The target is a Cyanovirin-N domain-containing protein from Pyricularia, possibly just one domain of it: MKLLHLTLTTAASLSATVQACAHFWGYITHSPIMGDTMDAGSEMVDDGRVVCSNSWSLRLEGDRFIYGCLPGYSLSVAKNGRDARYHAHGDDYTFGLGARSEKYCCIGACDDKGVKISCTDYSWDHWEFC

The starting minibinder has 65 residues: MKKRIKVEIKKVGGYLIVRTEKKNYFFSLSNPNLLEQLEELLEFYEERGDYEQAELIRQIIEALR

Modelled complex:
Amino acid sequence: MKLLHLTLTTAASLSATVQACAHFWGYITHSPIMGDTMDAGSEMVDDGRVVCSNSWSLRLEGDRFIYGCLPGYSLSVAKNGRDARYHAHGDDYTFGLGARSEKYCCIGACDDKGVKISCTDYSWDHWEFC
Amino acid sequence: MKKRIKVEIKKVGGYLIVRTEKKNYFFSLSNPNLLEQLEELLEFYEERGDYEQAELIRQIIEALR
């Protein structure tokens, strides 16, 4: 018998969960007209897994945005972009967020015919526990 | 032809929360000029033919009433 054609599932998929790093990114805009705004797609990826996402839930309570998270996790961001507070199964973490910058926001087109107003934003691309 | 934008709008904790595919907006309900400001924005977008933004603003105004 020349053929044993059992295709073993290749283990070429590396174990994606060996990382100890947490990765959290986001973008907040404070506009005098459009209010406080956070871009969609802000996530906490802990050890290669999405554990919090603003697409699951996002609330504003007091001065903090509160994310939807998996059980055992919690995540909030100060609405002025100063810090994040993160709870991961038994531990609490606080870390500073990224650069504040002054920008313009557009009413209408963002070309020479629109109305530009002063806005403030915070953007971050944060790595922790690396 | 105007199409409704997929948006979730609710009032929670003193805010009007507006969630679109791209952004989450939080308008303070304590702003006494909010409706007037939104009506000015609607007129601005309509005059410039930005009908997607105009529709978003129109849906927000509708929710405040």
């Amino acid at each position: 018998m020349k053929l044993l054609h059992l295709t073993l599932t290749t283990a070429a998929s590396l174990s994606a969960t060996v990382q100890a790093c947490a990765h959290f990114w986001g973008y907040i805009t404070h506009s005098p007209i459009m209010g406080d705004t956070m871009d969609a797609g802000s996530e906490m990826v802990d050890d290669g897994r999405v554990v919090c996402s603003n697409s699951w839930s996002l609330r504003l309570e007091g001065d903090r945005f509160i994310y939807g998270c998996l059980p055992g996790y919690s995540l909030s961001v100060a609405k002025n972009g100063r810090d994040a507070r993160y709870h991961a199964h038994g531990d609490d973490y606080t870390f500073g967020l990224g650069a504040r910058s002054e920008k313009y926001c557009c009413i209408g087109a963002c070309d020479d015919k629109g109305v530009k107003i002063s806005c403030t934003d915070y953007s971050w691309d944060h790595w922790e526990f690396c | 032809m105007k199409k409704r934008i997929k948006v979730e709008i609710k009032k929670v904790g003193g805010y009007l929360i507006v969630r679109t595919e791209k952004k989450n907006y939080f308008f303070s309900l304590s702003n006494p000029n909010l409706l007037e400001q939104l009506e000015e924005l609607l007129e601005f977008y309509e005059e410039r033919g930005d009908y997607e933004q105009a529709e978003l603003i129109r849906q927000i105004i509708e929710a405040l009433r």

The binder lays its third strand along target residues Asp36 to Ala40, pairing backbone to backbone. Nearby on the target are Leu58, Leu60 and Phe65, while loops carrying Ile33, Met34 and Ile107 meet the binder's first helix. Nothing here is measured: every structure and outcome is computed.

What verdict would you give Y25S for binding the target?

Result: Unfavourable; predicted binding goes down. The binder's Tyr25, on the pairing strand, rests against target Met34 and Thr37. Serine hydrogen-bonds to Thr37 but no longer reaches Met34, and the binder's Lys23 loses its salt bridge to target Asp39. The new bond apparently cannot make up for the missing ring.

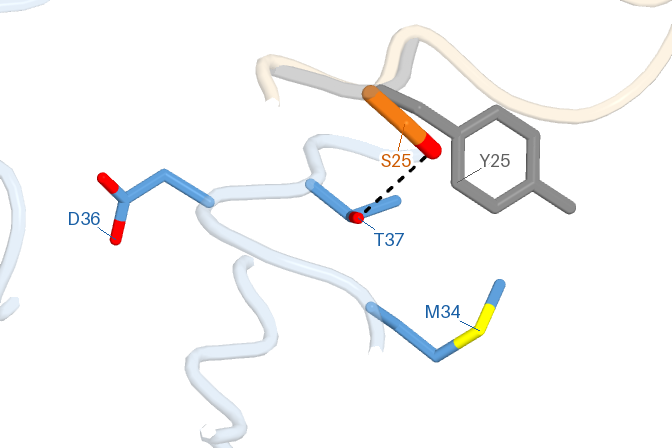
Y25S beside target Met34, Asp36 and Thr37, with the old side chain gray, the new one orange and target residues blue. Each close-up shows one of several predicted models, with close polar atoms joined by dashes; the text goes by what most predictions agree on, which may be fewer bonds.

Does F27Y/Y45F make a stronger binder, a weaker one, or neither?

Result: A weaker binder, by prediction. Either ring at binder position 27 touches target Met34, and the helix's new Phe45 reaches target Ile107, though Lys23 leaves target Thr37. A hydroxyl may be unwelcome beside the greasy methionine, but the two changes cannot be separated.

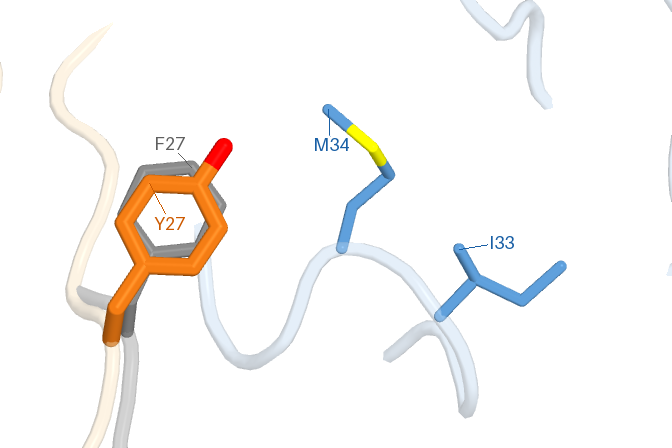
F27Y next to target Ile33 and Met34.

Suppose someone swapped in K23R/F44L. Would that be an upgrade?

Result: No, a predicted downgrade. The binder's Arg23 keeps the salt bridge to target Asp39 but gives up Thr37. In the helix, Phe44 covers target Ile107 and Gly108, while the smaller leucine reaches only Ile107. Either loss could be responsible.

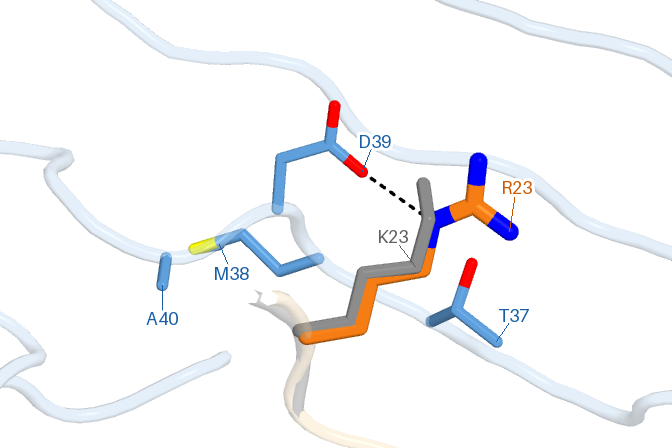
K23R alongside target Thr37, Met38, Asp39 and Ala40.

What is the verdict on N24I/R48K?

Result: Favourable; predicted binding goes up. Isoleucine at binder position 24 keeps the backbone pairing with target Met38 and the contact with Leu58, trading asparagine's extra hydrogen bond for packing against Asn54. A branched, nonpolar side chain plausibly suits both the strand and the neighbouring leucine. Lys48 only grazes target Lys113, so Ile24 is the likelier contributor, though it is not tested alone. Both changes carry forward in the current lead.

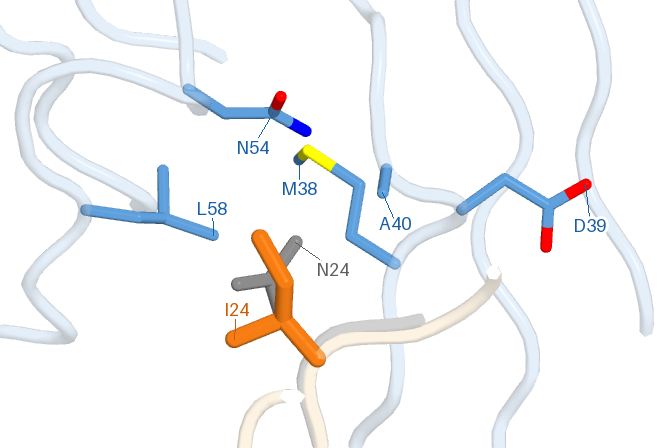
N24I among target Met38, Asn54 and Leu58.

Which bin does R19K/I24Q belong in: stronger, weaker or unchanged?

Result: Weaker, and predicted to be much weaker. On the binder's second strand, Lys19 hydrogen-bonds to the backbone of target Ser55, where arginine used Asn54. Gln24 replaces packing on Asn54 with a hydrogen bond to its backbone. Putting a polar group back beside target Leu58 may be costly, but the contacts hardly explain so large a drop.

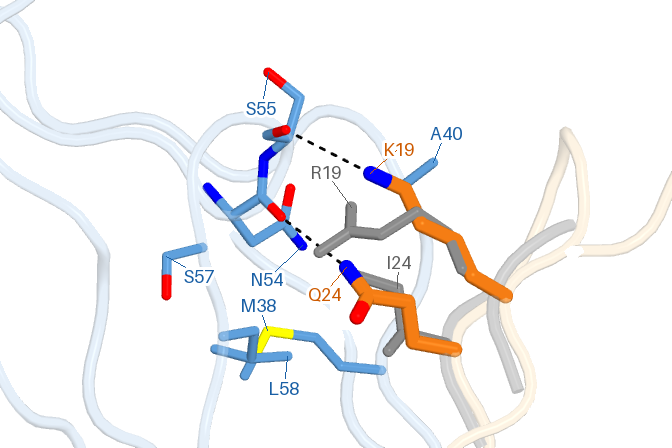
R19K and I24Q near target Met38, Asn54, Ser55 and Leu58.

Would R19K/K23H be an upgrade?

Result: No, the model makes it a downgrade. The binder's Lys19 now only brushes target Asn54 and Ser55. His23 lies against target Thr37 and Asp39 but, being mostly uncharged, forms no salt bridge. Helix contacts with target Met34 and Ile107 also thin out, so the blame could be shared.

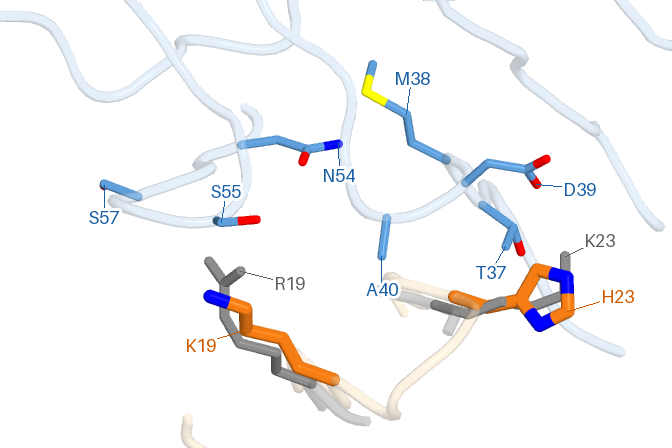
R19K and K23H with target Thr37, Asp39, Asn54 and Ser55.

How would you judge N33Y?

Result: Neutral; predicted binding is about flat. Neither asparagine nor tyrosine in this binder loop holds a steady contact with the target, which probably explains the indifference. The current lead keeps Asn33.

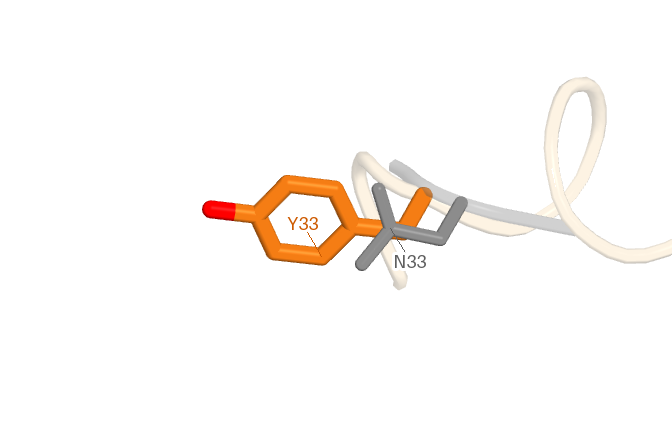
N33Y, with no target residue close enough to draw.

Sort F26Y: stronger binder, weaker binder or no change?

Result: A far weaker binder, as modelled. The binder's Phe26 pairs with the backbone of target Asp36 and nestles among Leu58, Arg59, Leu60 and Phe65. With tyrosine, no reliable bound arrangement emerges. The likely reading is that this largely nonpolar pocket has no room or partner for a hydroxyl.

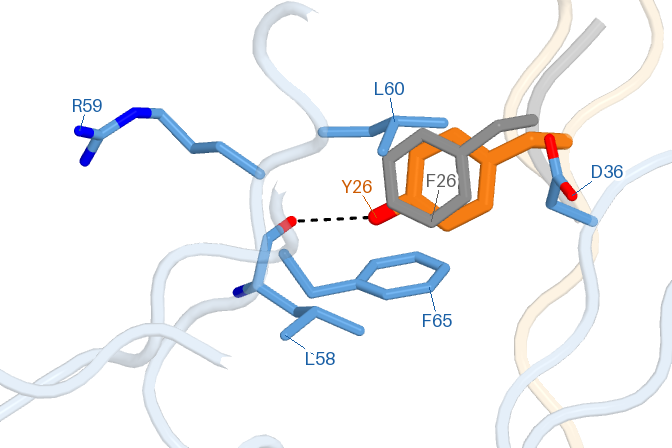
F26Y with target Asp36, Leu58, Arg59, Leu60 and Phe65.

Suppose K23L goes in. Is that an upgrade?

Result: No, a large predicted downgrade. The binder's Lys23 lies across target Thr37 and ends in a salt bridge with Asp39. Leucine loses both and touches target Tyr27 instead. This lone change suggests that lysine's reach and charge matter here.

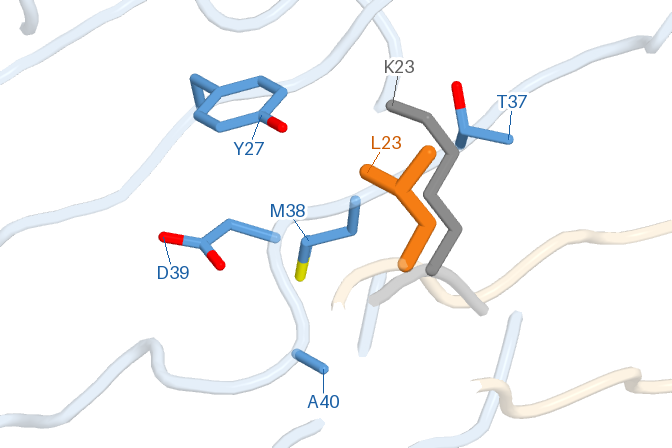
K23L near target Tyr27, Thr37 and Asp39.

What verdict does L41V earn?

Result: Favourable; computed binding goes up. Leu41, on the binder's first helix, touches target Ile33, Met34 and Ile107, whereas valine touches only Ile33. The contacts do not explain the gain, though a shorter side chain might let the helix settle more comfortably against these loops. Val41 joins the current lead.

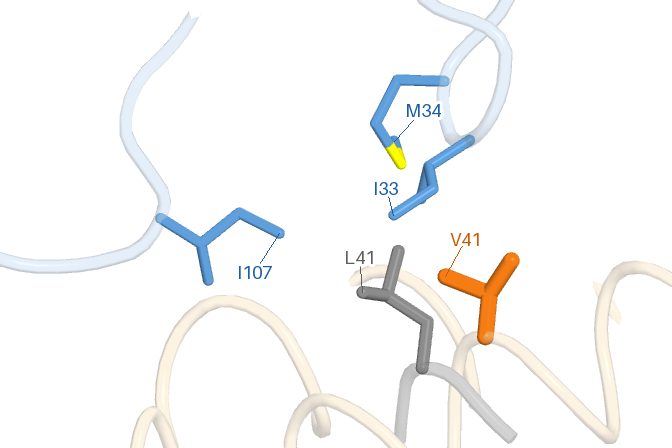
L41V facing target Ile33, Met34 and Ile107.

Is K23Y/Y45L stronger, weaker or much the same?

Result: Weaker in the prediction. The binder shifts on the target, and Tyr23 lands on target Pro32 and Ile117, with no salt bridge to Asp39. Leu45 also loses the contact that Tyr45 makes with target Ile107 in the current lead. The new packing seems a poor exchange.

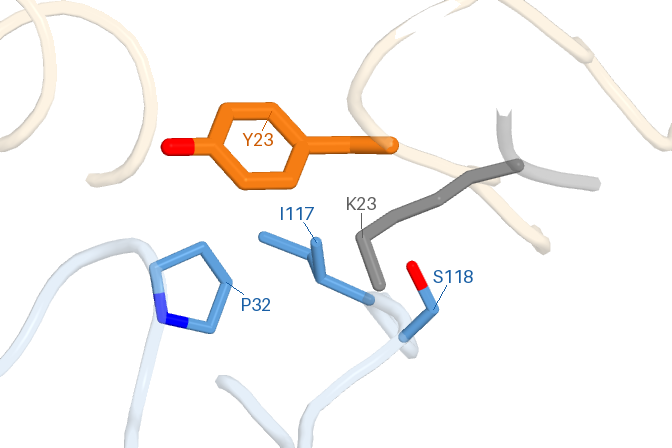
K23Y with target Pro32, Ile117 and Ser118, the old binder laid onto the new pose.

Would swapping in F27L be an upgrade?

Result: Yes, a predicted upgrade. Leucine keeps this strand position against target Met34. Although the binder's Phe26 stops packing on target Asp36, its Gln37 now reaches target Ile33 and its Val41 reaches Ile107. Removing the ring may let the helix fit the loops better. Leu27 stays in the current lead.

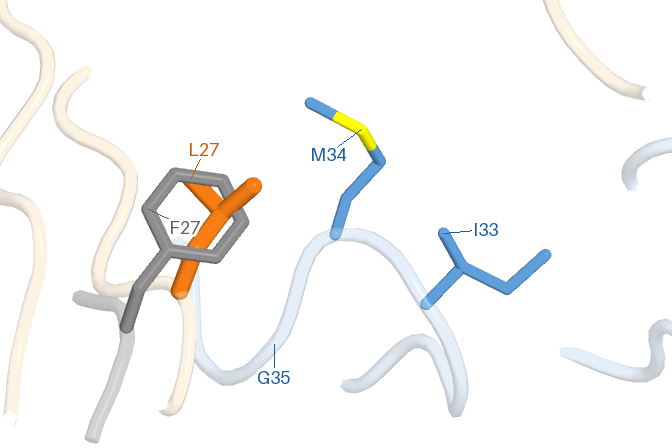
F27L beside target Ile33, Met34 and Gly35.

What is your verdict on K23R/Q37Y?

Result: Unfavourable; modelled binding goes down. The binder's Arg23 retains both target Thr37 and the Asp39 salt bridge, and Tyr37 touches target Ile33 as glutamine does. The contacts offer no clear cause, but both designs containing Arg23 fall short, hinting that positive charge alone is not enough.

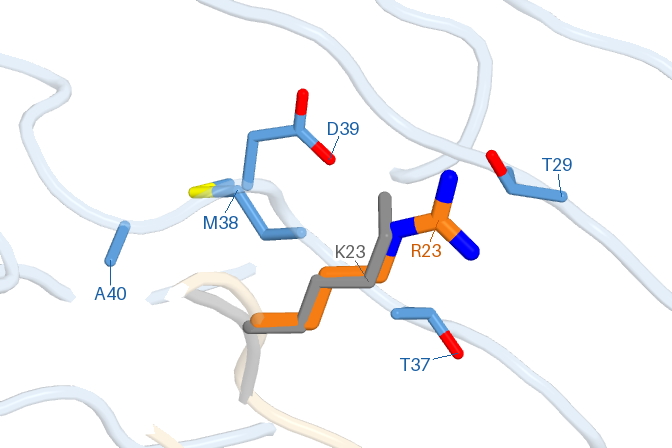
K23R near target Thr29, Thr37 and Asp39.

Where would you sort F26L/Y45F: stronger, weaker or no change?

Result: Much weaker, by prediction. The binder's Leu26 keeps its backbone pairing with target Asp36 and still touches Phe65, but loses Leu58, Arg59 and Leu60. Position 45 goes from grazing target Ile107 to no steady contact, and other helix contacts slip too. An underfilled pocket is the likelier cause, though the changes come together.

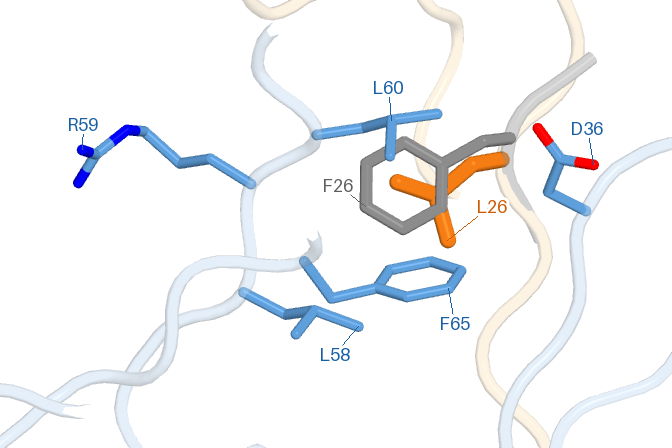
F26L among target Asp36, Leu58, Arg59, Leu60 and Phe65.

Suppose someone tries E21Q/F26V. An upgrade?

Result: No, a steep predicted downgrade, with no dependable bound structure. The binder's loop residue Glu21 only skims target Ala40, so suspicion falls on valine, which is probably too short for the pocket Phe26 fills. E21Q cannot be ruled out.

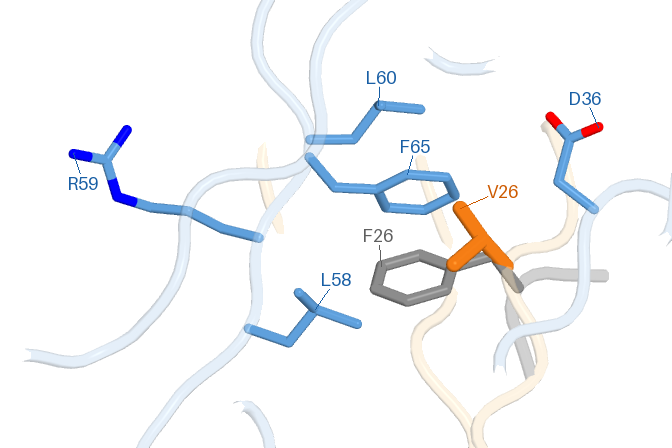
F26V with target Asp36, Leu58, Arg59, Leu60 and Phe65.

What verdict would you give V12E?

Result: Unfavourable; predicted binding goes down. Val12, on the binder's first strand, has no steady target contact. Glutamate approaches target Arg59 without forming a salt bridge, and the binder's Val41 loses target Ile107. Giving up a good strand-forming residue may cost more than the loose charge pairing returns.

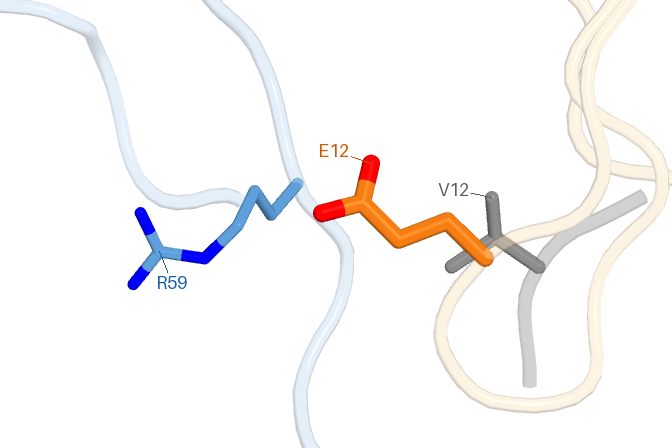
V12E near target Arg59.

The best design carries N24I/F27L/L41V/R48K. It is predicted to bind far better than the start, with a confidently modelled interface: MKKRIKVEIKKVGGYLIVRTEKKIYFLSLSNPNLLEQLEEVLEFYEEKGDYEQAELIRQIIEALR

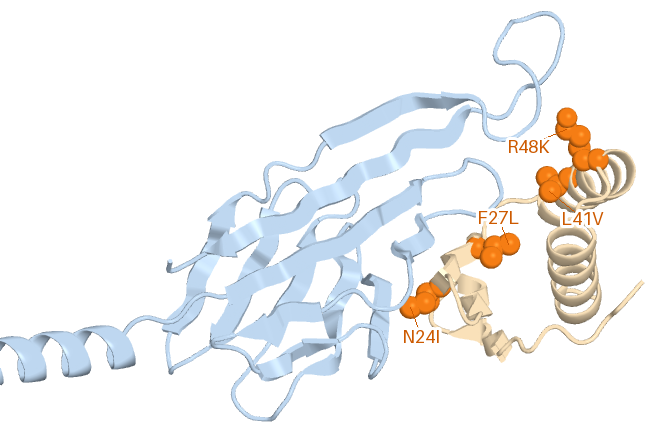
The whole final complex, with the target pale blue, the binder pale orange and side chains that differ from the start as orange spheres.

For this target, the predictions favour a binder strand paired with the backbone of Asp36, Met38 and Ala40. That strand does best with phenylalanine at 26, filling the target's Leu58, Leu60 and Phe65 pocket, and lysine at 23, reaching target Asp39. Tyrosine at 25 and leucine at 27 cover target Met34, and nonpolar isoleucine appears to suit position 24 beside target Leu58.

Around the strand, the favoured binder keeps Arg19 bonded to the backbone of target Asn54. Its helix offers a small Val41 to target Ile33 and Ile107, and a broad Phe44 to Ile107 and Gly108. The predictions argue against adding a hydroxyl or shrinking the side chain at 26, removing the charge at 23, cutting Tyr25 down to serine, or placing glutamate at 12.